Interviewer: What is the target, and where does the binder sit on it?

Designer: It is a HEAT repeat domain-containing protein from Psychrosphaera haliotis, possibly just one domain of it. The binder, a nanobody, covers loops near the target's N-terminus and the adjoining helices. All the structures and effects on binding here are computed predictions, not laboratory measurements.

Interviewer: The target's sequence is: MNDFMRTPDSSEIIRQPKIELDSETKNHLLSLTSANNSSMRSLAVRNLQFYPEHLDVLLALIKTESEEVVINEVRNSLLALHKIDSMKDVIEHELQKLADKYSDDADITRFCGELLNNINN

The starting nanobody is: QVQLVESGGGLVQAGGSLRLSCAASGYSLRLFDMGWYRQAPGKERELVAGIRAQGSDTYYADSVKGRFTISRDNAKNTVYLQMNSLKPEDTAVYYCAARFLFDPGKLYWGQGTQVTVSS

Modelled complex:
Amino acid sequence: MNDFMRTPDSSEIIRQPKIELDSETKNHLLSLTSANNSSMRSLAVRNLQFYPEHLDVLLALIKTESEEVVINEVRNSLLALHKIDSMKDVIEHELQKLADKYSDDADITRFCGELLNNINN
Amino acid sequence: QVQLVESGGGLVQAGGSLRLSCAASGYSLRLFDMGWYRQAPGKERELVAGIRAQGSDTYYADSVKGRFTISRDNAKNTVYLQMNSLKPEDTAVYYCAARFLFDPGKLYWGQGTQVTVSS
């Protein structure tokens, strides 16, 4: 019998599957990326790996996010989105554009450069 | 973090009705799968009713089908359990539980409300 509220065992958890979100739920997910609590921001950002239409939110966080745990989730979500064939060129282009635009910001250029190196290898 | 507070429990005669409420604070309940569990003395806690965060899917344990109805009011951030045709076997502490759509590995629990059905 399927347990409607059962929490998956750790052996069953690999990734959250994509969930088709209605507009109001999508807006709520996006609002969590600005929450005061960095754990909630990190969770929200991890979920963006399933929603290519929100690439702009991930790119904006490169410029504004200061908590390393959230920055790591931005990196991981961009890597996951980059595995989608239709997203490869746009992500690479946007990362290069950010690195060029913010060439005097060491944190941004390192993030973009390291991510572009990971993507190309 | 979400906090859940149950209310509406009490003493009722067999055949009677009660409506339990679960009020949430901290987060919108629209993002949670919601469940009502119950635990009778000496028994394991069991899921009696559930409702999905998105869509209209519901669940009922066989022992309560046709008698209990779960519903949600997202504007009031509240989930209800309407309990009709109550039996002494329904006597238990009833707990509201919530599972966040974006983090399904954790359940949040209320403190519980006592329901006692006298014969």
């Amino acid at each position: 019998m399927n347990d409607f509220m059962r929490t998956p065992d750790s052996s069953e958890i690999i990734r959250q599957p994509k969930i088709e979100l209605d507009s109001e739920t999508k807006n709520h997910l996006l609002s969590l990326t600005s929450a005061n609590n960095s754990s909630m921001r990190s969770l929200a950002v991890r979920n963006l790996q399933f929603y290519p239409e929100h690439l702009d939110v991930l790119l904006a966080l490169i410029k504004t996010e200061s908590e390393e745990v959230v920055i790591n989730e931005v990196r991981n979500s961009l890597l996951a989105l980059h595995k989608i064939d239709s997203m490869k060129d746009v992500i690479e282009h946007e990362l290069q554009k950010l690195a060029d635009k913010y060439s005097d910001d060491a944190d941004i250029t390192r993030f973009c450069g390291e991510l572009l190196n990971n993507i190309n290898n | 973090q979400v906090q859940l507070v149950e209310s509406g429990g009490g003493l009722v005669q067999a055949g009677g009705s009660l409506r339990l409420s679960c009020a949430a604070s901290g987060y919108s309940l629209r993002l949670f799968d919601m469940g009502w569990y119950r635990q009778a003395p000496g028994k394991e806690r069991e899921l009696v009713a559930g409702i999905r965060a998105q869509g209209s899917d519901t669940y009922y344990a066989d022992s309560v089908k046709g008698r209990f109805t779960i519903s949600r009011d997202n504007a009031k951030n509240t989930v209800y359990l309407q309990m009709n045709s109550l039996k002494p076997e329904d006597t238990a502490v009833y707990y509201c539980a919530a599972r966040f759509l974006f983090d399904p590995g954790k359940l949040y629990w209320g403190q519980g409300t006592q329901v006692t059905v006298s014969s």

Numbering runs sequentially along each chain, with no antibody scheme. What does p.Leu31Asn + p.Tyr59Leu do to the nanobody?

Designer: Predicted affinity stays about level with the reference, meaning the best design so far. There, Leu31 in CDR1 rests against the target's His28, and Tyr59 in CDR2 against its Phe4. The variant cannot be placed reliably, so what the replacements touch is unknown. The starting design remains the reference.

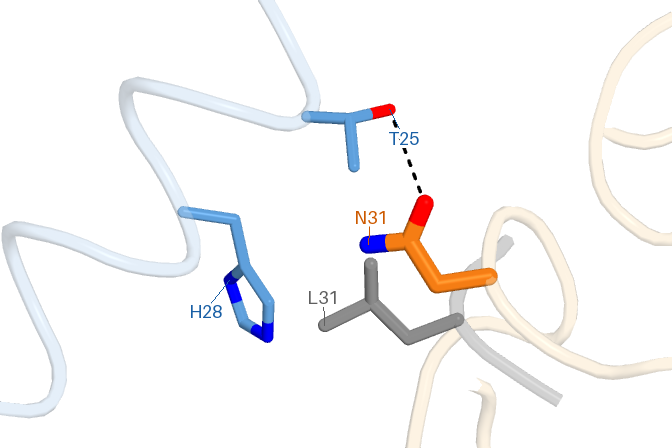
The p.Leu31Asn change near target Thr25 and His28, with the old side chain gray, the new one orange and target residues blue. These views use one predicted model apiece and draw its polar contacts as dashes; a bond that most other predictions lack is treated as absent in the text.

Interviewer: And p.Gln54Gly + p.Asp57Glu, both in CDR2?

Designer: That is expected to be a weaker binder. The nanobody's Gln54 hydrogen-bonds to target Thr25 and the Glu20 backbone and lies against Leu21, while its Asp57 only grazes Phe4. Losing the glutamine side chain is a plausible cause, but the changes come together and the variant's position is uncertain.

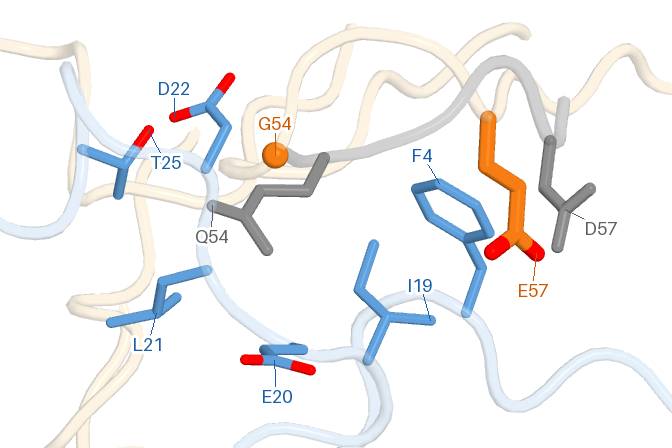
The p.Gln54Gly + p.Asp57Glu changes, with target Phe4, Glu20, Leu21 and Thr25.

Interviewer: What about p.Gln54His alone?

Designer: Predicted affinity is essentially unchanged, so the reference stays. Histidine keeps the bond to the target's Glu20 backbone and lies along Glu20, Leu21 and Asp22, though it gives up Thr25. Binder Tyr59 also reaches target Asn2. Another sizeable polar side chain can apparently substitute here.

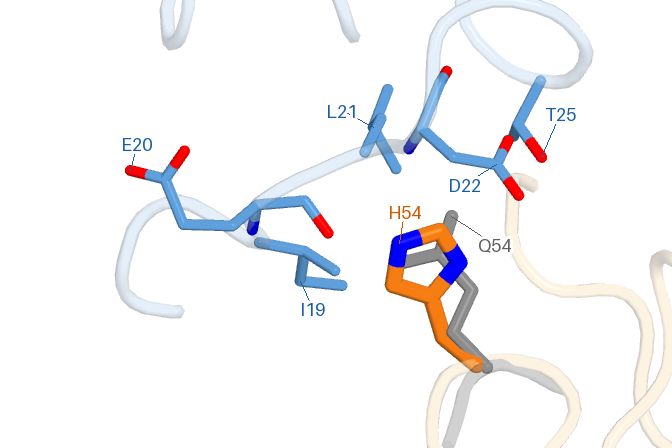
The p.Gln54His change beside target residues Ile19 to Asp22 and Thr25.

Interviewer: How does p.Met34Ile + p.Leu101Ile fare?

Designer: Predicted affinity increases, and this becomes the reference. In CDR1, Met34 skims target Met5, and Ile34 skims Phe4 as well. In CDR3, Leu101 packs against target Ile19, whereas Ile101 only brushes Ile19 and Thr25. Binder Tyr59 gains contact with Asn2. These light contacts hardly explain the gain; beta-branched side chains might steady the loops, but neither change can be credited alone.

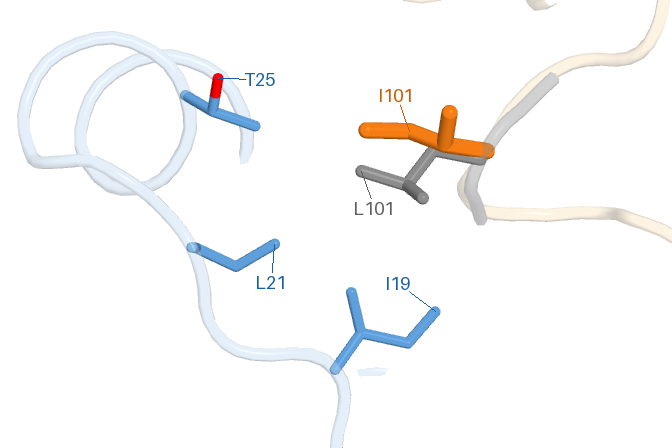
The p.Leu101Ile change near target Ile19, Leu21 and Thr25.

Interviewer: What happens with p.Phe102Trp?

Designer: Predicted affinity decreases. Phe102 in CDR3 nestles among the target's Thr25, Leu29 and Asn47, and its backbone hydrogen-bonds to Asn47. Tryptophan's double ring may be too bulky for that space between helices, although there is no dependable model of the variant's interface to confirm it.

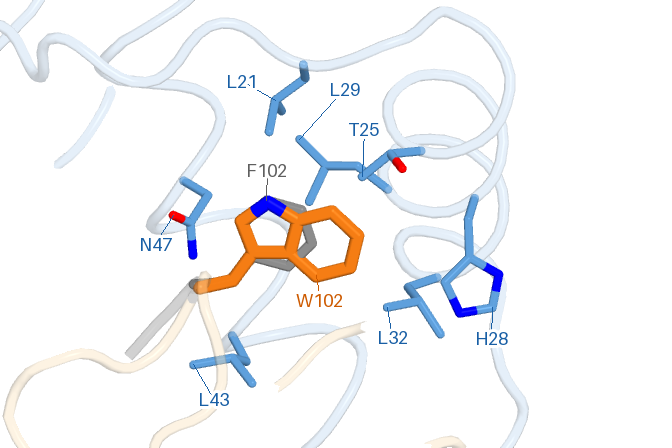
The p.Phe102Trp change amid target Leu21, Thr25, Leu29, Leu43 and Asn47.

Interviewer: And p.Pro104Gly + p.Gly105Asp, further along CDR3?

Designer: The pair is expected to give a weaker binder, with no clear placement on the target. Both original residues only graze target Thr7 and Pro8, so there is little contact to lose. Proline restricts a backbone and glycine permits unusual turns, so replacing both may disturb the loop's shape.

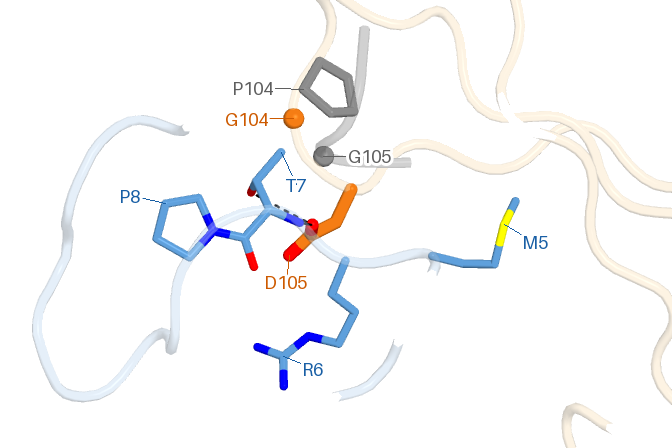
The p.Pro104Gly + p.Gly105Asp changes beside target residues Met5 to Pro8.

Interviewer: What comes of p.Tyr59Ile + p.Pro104Leu?

Designer: A decrease in predicted affinity. In the reference, Tyr59 hydrogen-bonds to target Asn2 and packs against Asn2 and Phe4; isoleucine has neither its ring nor its hydroxyl. Pro104 sits lightly on target Thr7 and Pro8. The new contacts are unresolved, and either change could be responsible, though both variants that remove this proline fall short.

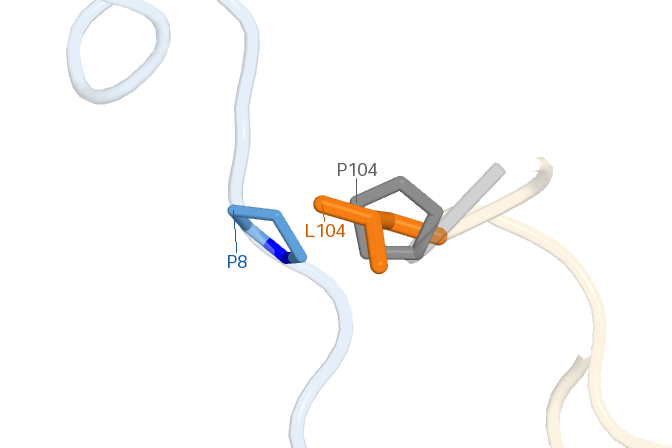
The p.Pro104Leu change next to target Pro8.

Interviewer: What does p.Ser28Pro do?

Designer: Predicted affinity increases greatly, making this the new reference. Neither serine nor proline at this CDR1 position keeps a steady contact with the target. However, neighbouring Tyr27 gains a hydrogen bond to target His28, while Gln54 loses its bond to the Glu20 backbone. My inference is that proline holds CDR1 in a shape that presents its neighbours well.

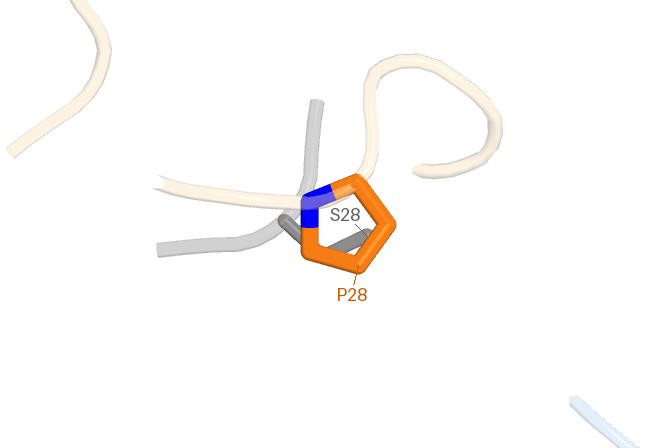
The p.Ser28Pro change, with no target residue close enough to be drawn.

Interviewer: How about p.Leu31Thr + p.Asp103Pro?

Designer: This is expected to be a much weaker binder. Leu31 lies against target Thr25 and His28, and Asp103 in CDR3 against Leu43. Threonine offers less surface, while proline removes a charge and constrains the backbone right beside the binder's Phe102. Either could matter, and the variant's position is too uncertain to tell.

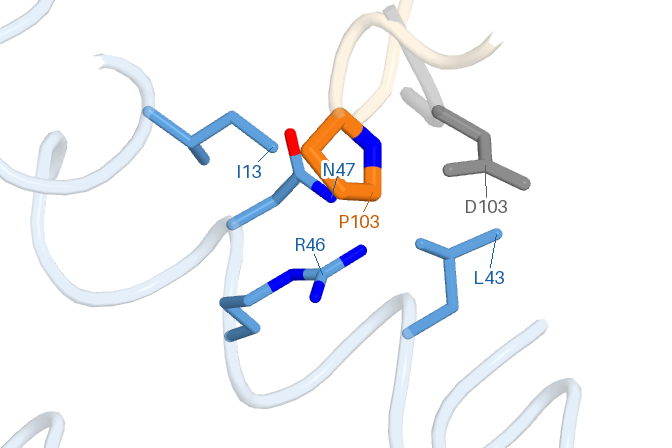
The p.Asp103Pro change, with the variant laid onto the earlier design's pose, near target Leu43, Arg46 and Asn47.

Interviewer: And p.Ile51Val + p.Ala98Trp?

Designer: Predicted affinity decreases sharply. Position 51 in CDR2 brushes target Phe4 with either side chain. Ala98, at the base of CDR3, skims Met5, but tryptophan finds no lasting contact. Binder Tyr27 loses its bond to His28, and new contacts from Arg30 to target Asp22 and Phe100 to target Met40 do not compensate. The bulky tryptophan may displace the loops, though this pair cannot prove it.

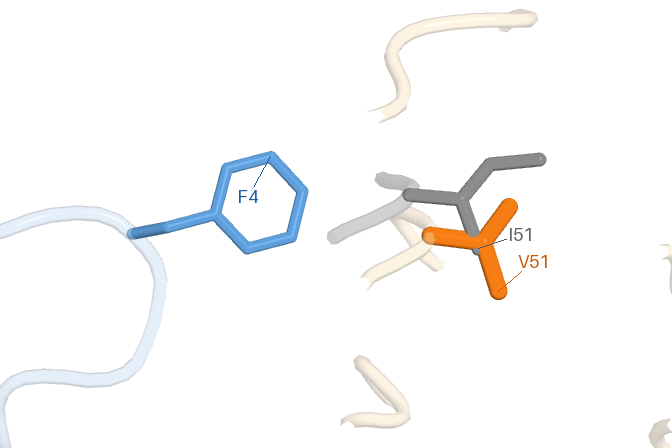
The p.Ile51Val change near target Phe4.

Interviewer: What about p.Leu31Tyr + p.Ile51Val?

Designer: It is expected to be a stronger binder and takes over as the reference. Tyr31 keeps leucine's packing against target Thr25 and His28 and adds a hydrogen bond to Glu24, and binder Arg30 forms a salt bridge with Asp22. Val51 still only brushes Phe4. Tyrosine plausibly suits this partly polar helix face, though its effect is not isolated. Valine's presence here also points to tryptophan as the earlier problem.

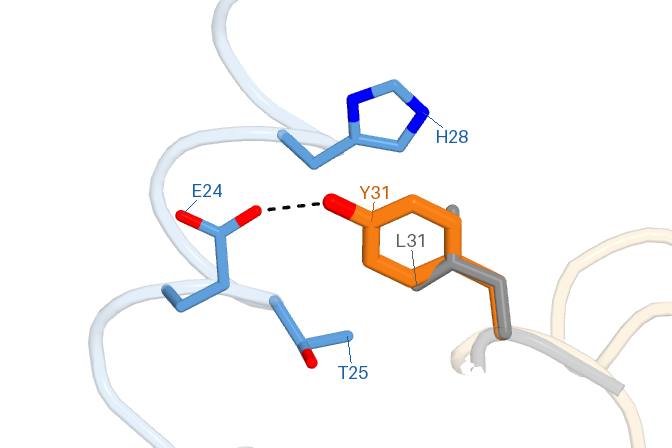
The p.Leu31Tyr change against target Glu24, Thr25 and His28.

Interviewer: How does p.Gln54Asn + p.Arg99Lys compare?

Designer: Predicted affinity decreases. Gln54 now touches target Ile19, Leu21 and Thr25, bonding to Thr25 and the Asp22 backbone; the shorter asparagine holds none of this. Arg99 in CDR3 bonds to the backbones of target Phe4 and Arg6 and packs against Met5, whereas lysine keeps only the Arg6 bond. The binder's Tyr27 packing and Tyr31 hydrogen bond also go. Reach and arginine's multiple donors may both count.

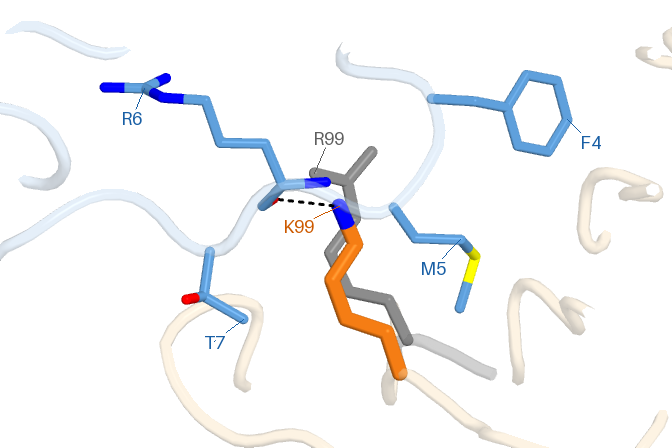
The p.Arg99Lys change alongside target Phe4, Met5, Arg6 and Thr7.

Interviewer: What is the result of p.Tyr27Met + p.Leu107Met?

Designer: The variant is expected to be a weaker binder. Tyr27 both packs against and hydrogen-bonds to target His28, while methionine makes no steady contact. In CDR3, position 107 shifts from target Thr7 to Met5, and Asp103 loses a salt bridge with target Arg46. The missing tyrosine is a reasonable suspect, but not the only one.

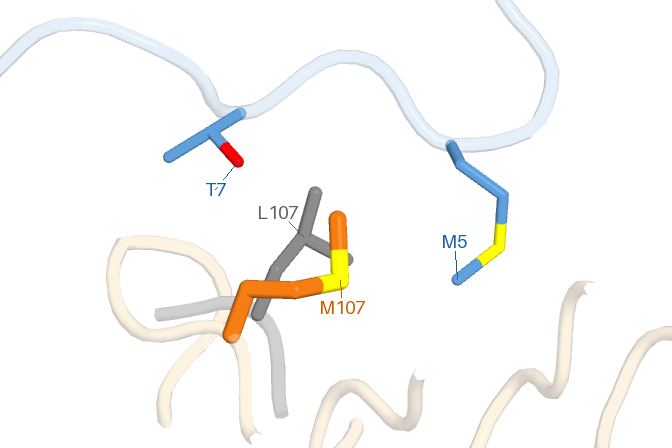
The p.Leu107Met change near target Met5 and Thr7.

Interviewer: And p.Gln54Gly by itself?

Designer: Here predicted affinity decreases. Glycine retains none of glutamine's contacts with target Ile19, Leu21, Asp22 and Thr25. Binder Tyr27 also stops packing against His28, and Asp103 loses its bridge to Arg46. This isolates position 54 and, together with histidine and asparagine, suggests that it needs a side chain long enough to reach the target.

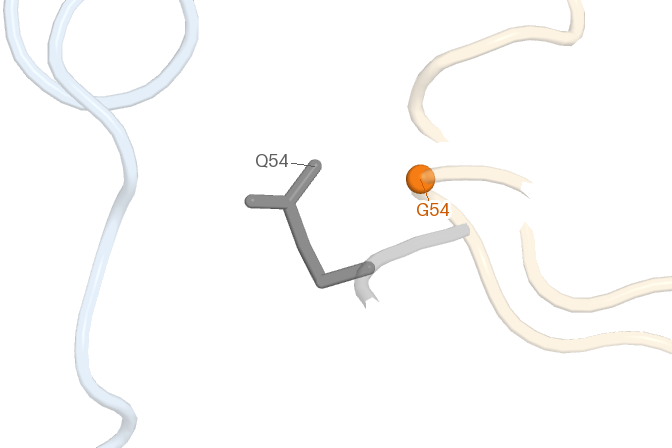
The p.Gln54Gly change, with the old binder laid onto the new pose and no target residue close enough to be drawn.

Interviewer: What does p.Arg30Met do in CDR1?

Designer: It brings a large decrease in predicted affinity. Arg30 forms a salt bridge with target Asp22 and lies against Glu24. Methionine is long but uncharged, and the variant has no trustworthy placement. This acidic patch probably needs a positive partner.

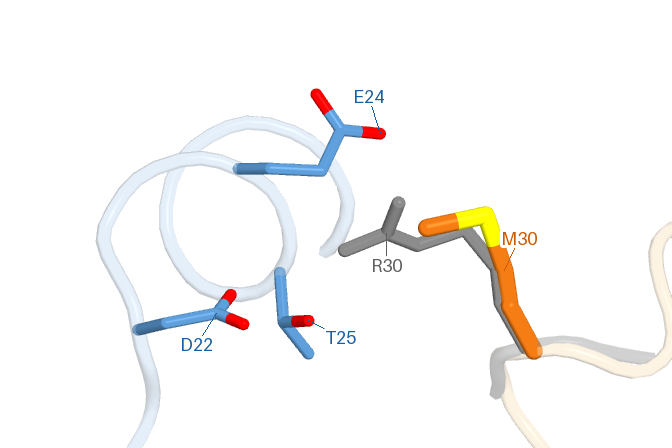
The p.Arg30Met change, with the variant laid onto the earlier design's pose, near target Asp22, Glu24 and Thr25.

Interviewer: And p.Tyr27Leu?

Designer: A much weaker binder is expected. Leucine touches target Met40 in place of tyrosine's packing and hydrogen bond at His28. The losses spread: Arg30's bridge to Asp22, Tyr31's bond to Glu24 and Gln54's contact with Ile19 all disappear. Tyr27 seems to help position the wider interface, which a purely hydrophobic replacement does not manage.

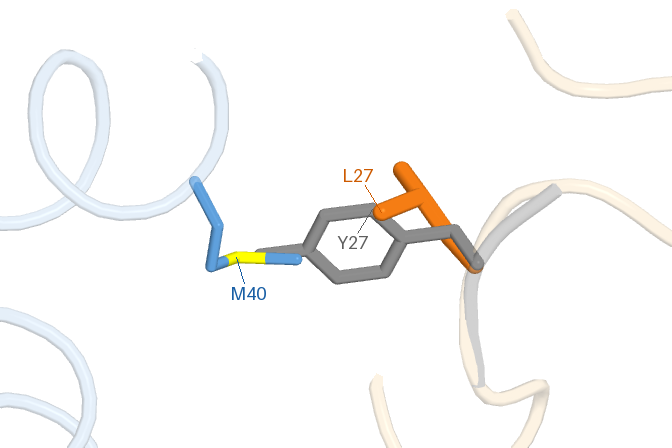
The p.Tyr27Leu change near target Met40, with the old binder laid onto the new pose.

Interviewer: What about p.Tyr59Arg + p.Ile101Leu?

Designer: Predicted affinity holds roughly steady, and the reference stays. Arg59 keeps tyrosine's contact with target Phe4 and trades Asn2 for Met1. Leu101 packs against Ile19, which isoleucine only brushes. Framework Leu47 moves from target Met5 to Met1, while Asp103's salt bridge and Leu107's contact with Thr7 are lost. The gains and losses may cancel.

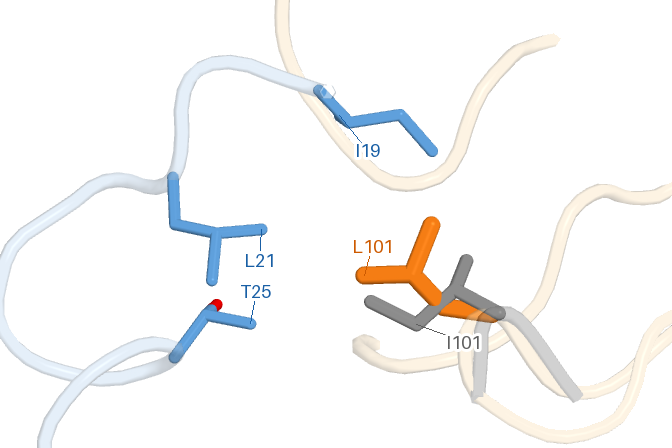
The p.Ile101Leu change near target Ile19, Leu21 and Thr25.

Interviewer: Which design comes out best overall?

Designer: The one carrying p.Ser28Pro + p.Leu31Tyr + p.Met34Ile + p.Ile51Val + p.Leu101Ile. It is expected to be a far stronger binder than the start, and its interface is modelled with confidence.

Its sequence is: QVQLVESGGGLVQAGGSLRLSCAASGYPLRYFDIGWYRQAPGKERELVAGVRAQGSDTYYADSVKGRFTISRDNAKNTVYLQMNSLKPEDTAVYYCAARFIFDPGKLYWGQGTQVTVSS

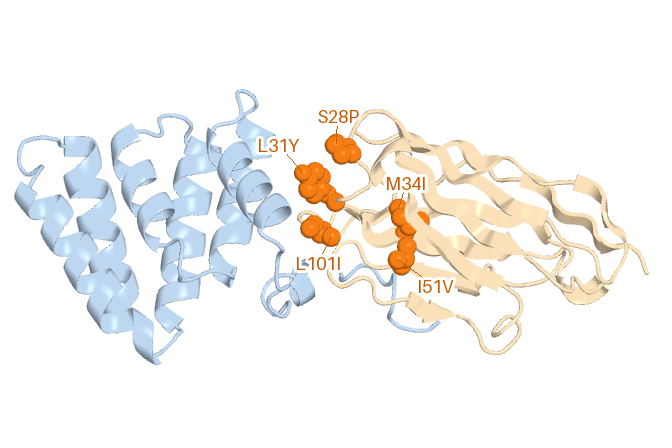
The whole final complex, with the target pale blue, the binder pale orange and the side chains that differ from the start as orange spheres.

Interviewer: So what does this target want from a binder?

Designer: The predictions favor a CDR1 with proline at 28, probably for shape, tyrosine at 27 for target His28, and a positive arginine at 30 for Asp22 and Glu24. Tyrosine at 31 adds a bond to Glu24. Position 54 suits a long polar side chain, glutamine or perhaps histidine, and position 102 suits phenylalanine between the helices, with Phe100 and Asp103 alongside at target Leu43 and Arg46.

On the target's N-terminal loop, the models have binder Arg52 and Arg99 bonding to the backbone, while Asp33, Tyr37 and Leu47 surround Met5. Positions 59 and 101 appear more tolerant.

The predictions argue against leucine at 27, losing the charge at 30, glycine at 54 and tryptophan at 102. On the less certain evidence of paired changes, they also discourage bulk at 98, lysine at 99, proline at 103 and replacing Pro104.